Designing a nanobody against a cupin domain-containing protein from Sphaerobacter thermophilus

Target sequence: MTEFLLTPSGERRLQVIESHIEPGGGSGDGLYSLPADAEFVHVIAGRLDIEVEGNHYHLTAGDSLTFPARSPHCWRNPSADEVTHVIWVLAPSPW

Starting nanobody, numbered sequentially along the chain: DVQLQASGGGSVQAGGSLRLSCVASQNLSSIQMMGWYRQVPGSQRERVALIIFSSGFYAGSVEGRFTISRDNAKNSIYLQMNNLKPEDSAVYYCRAASGEIYWGQGTQVTVSS

All structures and effects here are computed predictions, not experimental measurements.

1. The starting nanobody is the first template, the design against which a variant is judged. F57M replaces a CDR2 phenylalanine that rests against target E3, F4 and L5. Computed binding goes down, and F57 stays. Methionine keeps only the contact with L5. It is hydrophobic too, but a thin, flexible chain probably covers this stretch of strand less well than a flat ring.

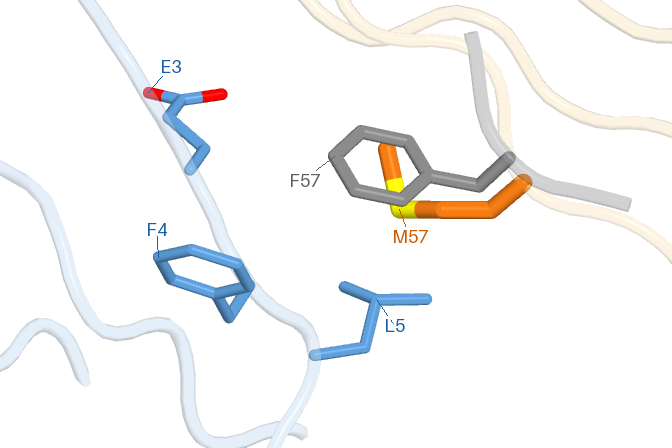
F57M beside target E3, F4 and L5, with the old side chain in gray, the new one in orange and the target's residues in blue. Only one of the repeated predictions is pictured each time, with dashes for its possible hydrogen bonds; only those that persist from model to model count as bonds in the text.

2. A97I enlarges a CDR3 alanine that sits against target P35. The variant scores below the template and is dropped. Isoleucine still meets P35 and also reaches target P94 and W95, so added contact does not guarantee a better interface. A branched side chain may crowd a space that suits a methyl group.

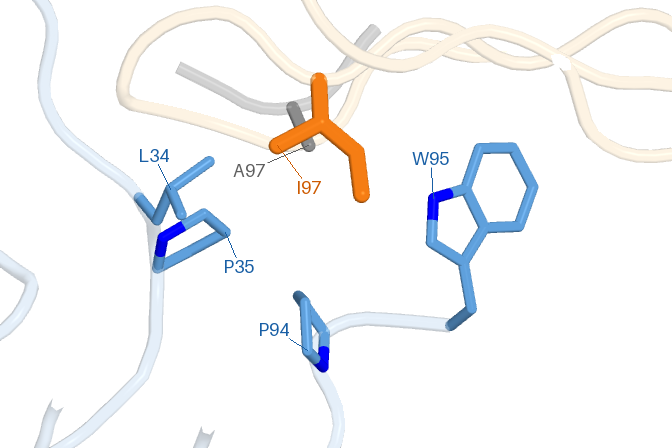
A97I with target L34, P35, P94 and W95.

3. S55N changes a CDR2 serine that only grazes target M1 and E3. The modelled interface is essentially unchanged, and the template keeps serine. Asparagine grazes the same residues, which suggests that one small, neutral polar group serves about as well as another at this edge.

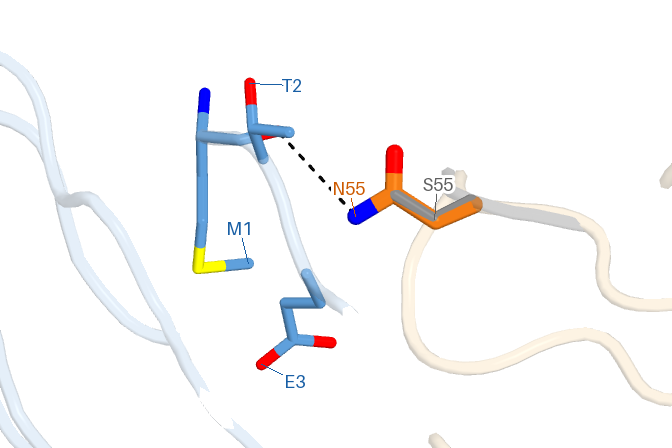
S55N near target M1, T2 and E3.

4. F53Y adds a hydroxyl to a CDR2 ring lying among target M1, S27, Y32 and W75. The predicted effect is negative, so F53 remains. Tyrosine keeps M1 and W75 and picks up E3, but it loses S27 and trades packing against Y32 for a hydrogen bond to it. The ring probably shifts to accommodate the hydroxyl, at a cost the bond does not repay.

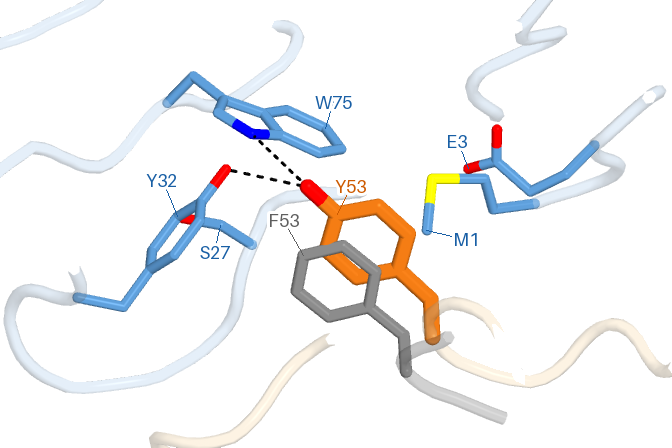
F53Y among target M1, E3, S27, Y32 and W75.

5. M33V shortens a CDR1 side chain in contact with target L34 and W95. This variant scores about level with the template, which retains methionine. Valine touches the same residues, so this nonpolar patch seems to accept either a long or a compact hydrophobic partner.

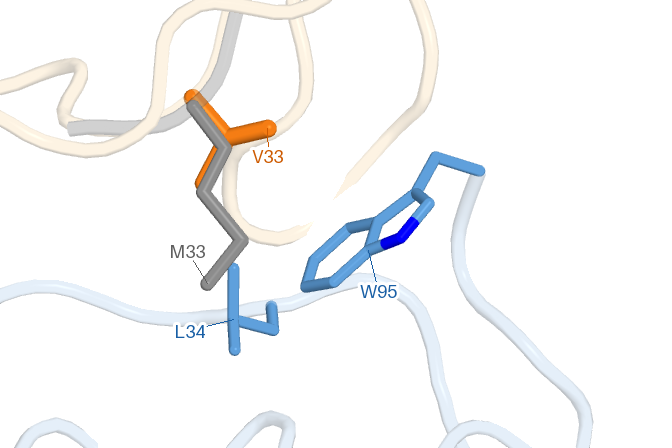
M33V next to target L34 and W95.

6. I52Y puts an aromatic ring in place of a CDR2 isoleucine that leans on target W95. Computed binding goes up, and the variant becomes the template. Tyrosine gives up W95 and lies against target E3 and I17 instead. Its longer reach probably covers new surface at little cost, since binder M33, R47, L50 and R95 already surround the tryptophan.

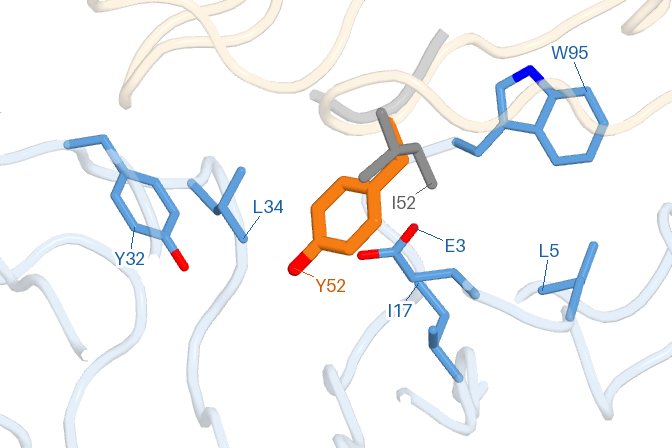
I52Y with target E3, L5, I17, Y32, L34 and W95.

7. S30N alters a CDR1 serine that lightly brushes target L31 and Y32. The modelled interface improves, and N30 joins Y52 in the template. Asparagine settles against target G30. Glycine has no side chain to shield its backbone, so a slightly longer polar residue can plausibly fit closely against this loop.

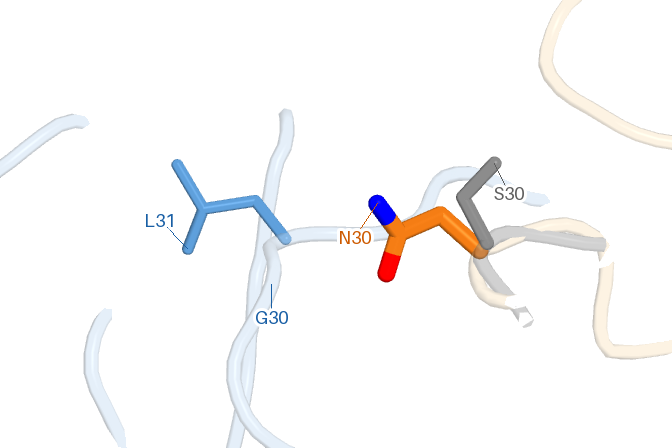
S30N beside target G30 and L31.

8. F57Y adds a hydroxyl to the binder ring covering target E3, F4 and L5. The variant scores below the template and is not kept. Like methionine, tyrosine holds on to L5 alone. Elsewhere, binder Q32 gains a hydrogen bond to the backbone of target S27, and binder Y52 meets target L34. These gains apparently cannot make up for the lost cover on E3 and F4.

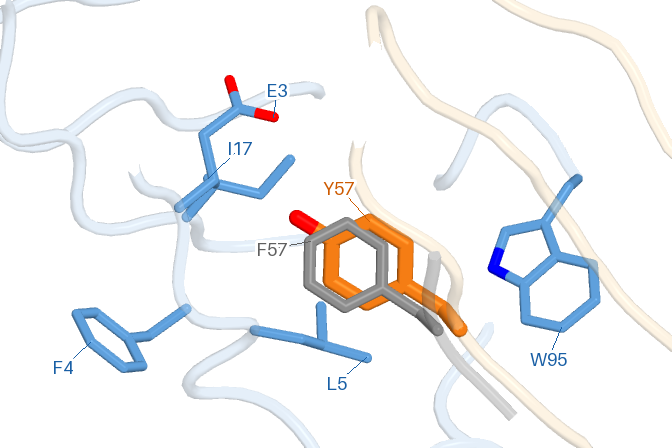
F57Y with target E3, F4, L5, I17 and W95.

9. F53L swaps the binder ring among target M1, S27, Y32 and W75 for an aliphatic side chain. Computed binding goes down, leaving the template as it is. Leucine keeps M1, S27 and W75 but loses Y32. Its neighbours adjust: binder Y52 leaves target E3, touches L34 and hydrogen-bonds to Y32, while binder S55 hydrogen-bonds to E3. Binder N30 also comes away from target G30. The new polar contacts seem a poor exchange for the packing that phenylalanine supports.

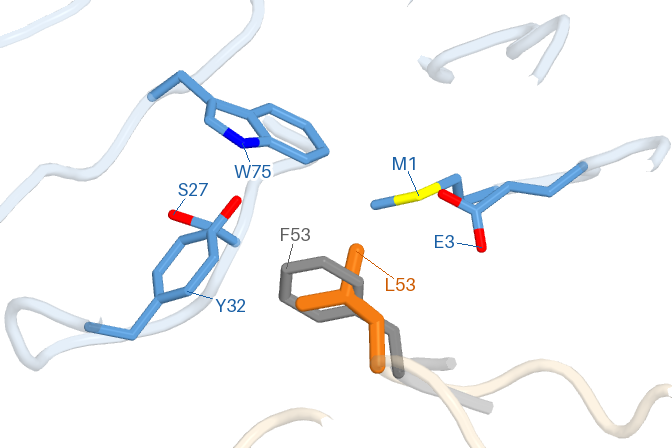
F53L among target M1, E3, S27, Y32 and W75.

10. S55K places a long, positively charged side chain where the binder's serine now just skims target E3. The modelled interface deteriorates, and serine stays. Despite the opposite charges, lysine also only skims E3 and forms no salt bridge. Binder N30 gains a hydrogen bond to the backbone of target G30, but binder F57 loses target E3 and F4. That loss, also seen when F57 itself is mutated, is the likelier cause.

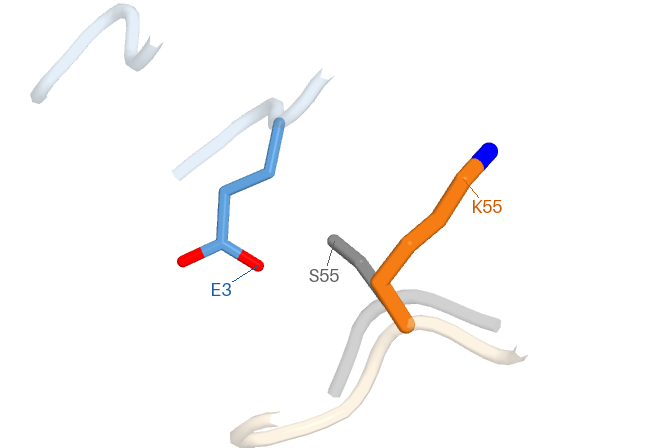
S55K near target E3.

11. Q32V replaces a CDR1 glutamine that lies against target Y32. The predicted effect is positive, and V32 is carried forward with N30 and Y52. Valine keeps the contact with Y32, and binder S55 now rests against target E3. A compact nonpolar group may suit the tyrosine ring better than a flexible amide, which is costly to strip of water.

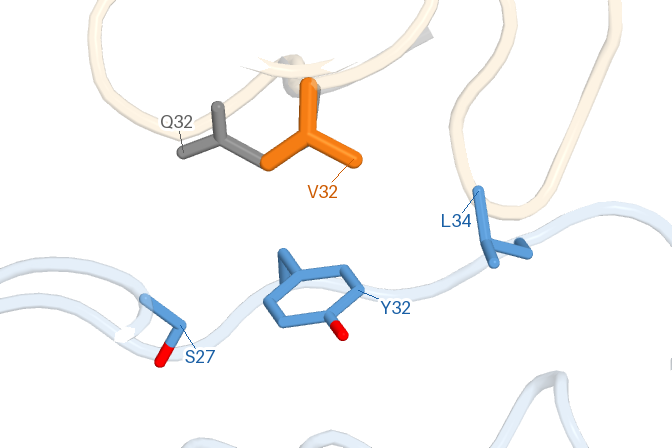
Q32V with target S27, Y32 and L34.

12. F53A cuts the binder side chain that meets target M1, S27, Y32 and W75 back to a methyl group. The variant scores far below the template and is discarded. The prediction yields no reliable placement of the nanobody, so there are no new contacts to interpret. Most likely the ring acts as an anchor, filling a space that alanine leaves empty.

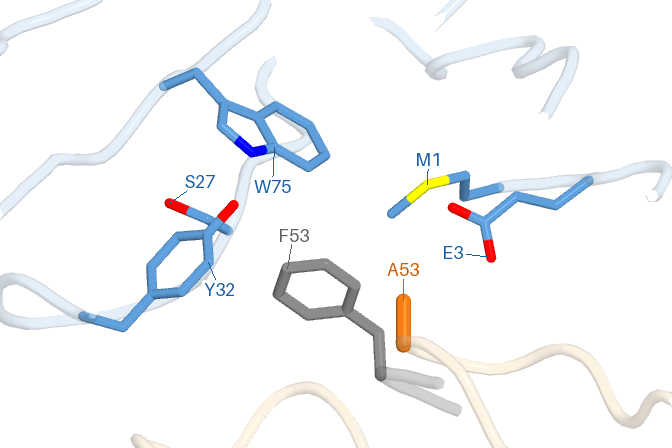
The site of F53A, with target M1, E3, S27, Y32 and W75.

13. F53L is tried on the template that now carries V32, again removing the ring from target M1, S27, Y32 and W75. Computed binding goes down sharply, and phenylalanine is retained. Leucine touches only S27 and W75, although binder S55 gains a hydrogen bond to target E3. Losing M1 as well as Y32 may explain why the penalty is larger than in variant 9. The cost of a mutation can depend on the sequence around it.

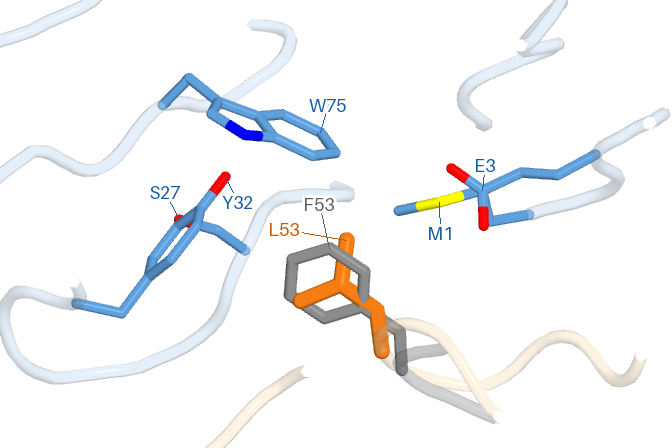
F53L in the V32 template, with target M1, E3, S27, Y32 and W75.

14. F53M offers target M1, S27, Y32 and W75 a flexible, sulfur-containing chain in place of the binder's ring. The predicted effect is negative, and the template is unchanged. Methionine keeps all those partners and adds E3, while binder R47 in the framework reaches target S9. The contacts alone do not explain the decline. Taken together, the variants at this position suggest a need for a rigid, flat and wholly nonpolar side chain.

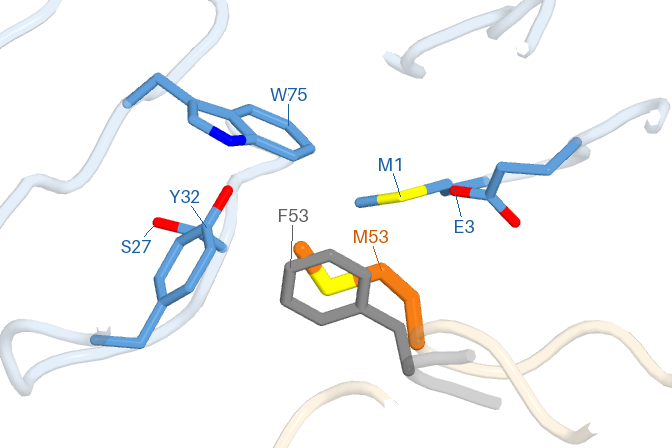
F53M among target M1, E3, S27, Y32 and W75.

15. A97Q puts a long polar residue in place of the binder alanine against target P35. The modelled interface deteriorates markedly, so alanine stays. Glutamine keeps P35 and hydrogen-bonds to the backbone of target P94, while binder S55 loses its contact with target E3. As with isoleucine, extra bulk is the probable problem. The amide may also interfere with binder R95, which already bonds to the backbone of P94.

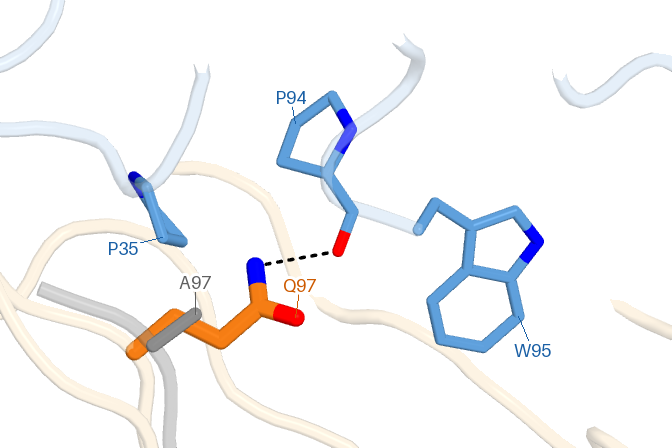
A97Q with target P35, P94 and W95.

16. G99A adds a methyl group to a CDR3 glycine that has only glancing contact with target S33, L34, P35 and R70. Computed binding goes up, and the mutation enters the template. The backbone of A99 now forms a hydrogen bond with target R70. Alanine allows fewer backbone conformations than glycine, so it may help by holding the loop in a shape that presents this bond.

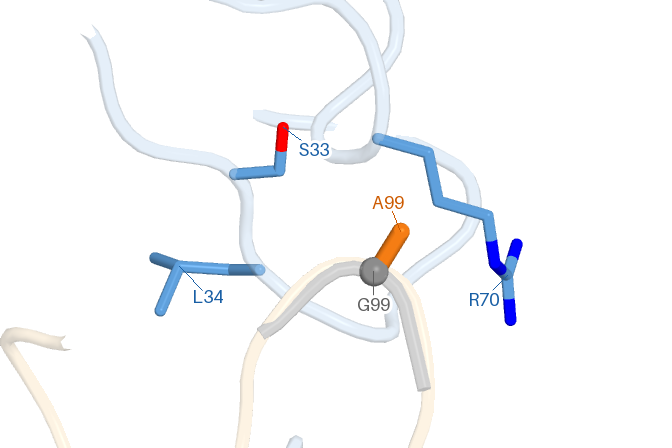
G99A near target S33, L34 and R70.

The best design overall carries S30N, Q32V, I52Y and G99A. It scores far above the starting nanobody, and its interface is predicted with confidence.

Final sequence: DVQLQASGGGSVQAGGSLRLSCVASQNLSNIVMMGWYRQVPGSQRERVALIYFSSGFYAGSVEGRFTISRDNAKNSIYLQMNNLKPEDSAVYYCRAASAEIYWGQGTQVTVSS

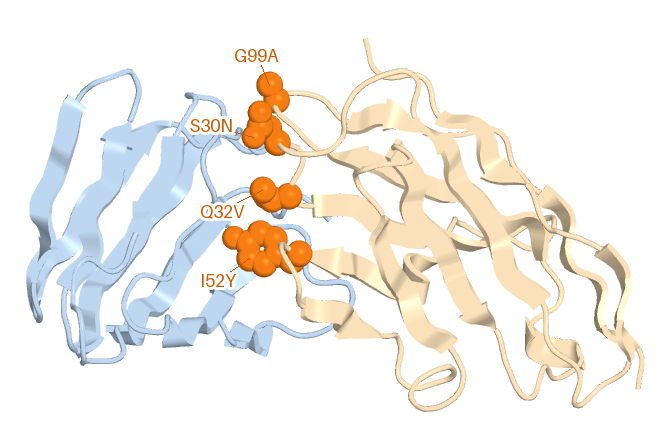
The whole final complex, with the target in pale blue, the binder in pale orange and the side chains that differ from the start as orange spheres.

Against this target, the predictions favor an aromatic CDR2. Phenylalanine is preferred at binder position 53, among target M1, S27, Y32 and W75, and at position 57, along target E3, F4 and L5. Tyrosine at position 52 extends this surface to target I17. Target W95 is enclosed by binder M33, R47, L50 and R95, and binder I101 rests on target P35. Of these binder residues only M33 is tested, and valine does about as well there.

Around this core, the predictions favor modest side chains: asparagine at position 30 against target G30, valine at 32 against target Y32, and a small neutral residue at 55 beside target E3. In CDR3 they favor alanine both at 97, against target P35, and at 99, where the backbone meets target R70.

They disfavor replacing either phenylalanine, even with tyrosine, enlarging position 97, and placing lysine at 55. In these models, an extra contact or hydrogen bond is seldom worth disturbing a side chain that already fits.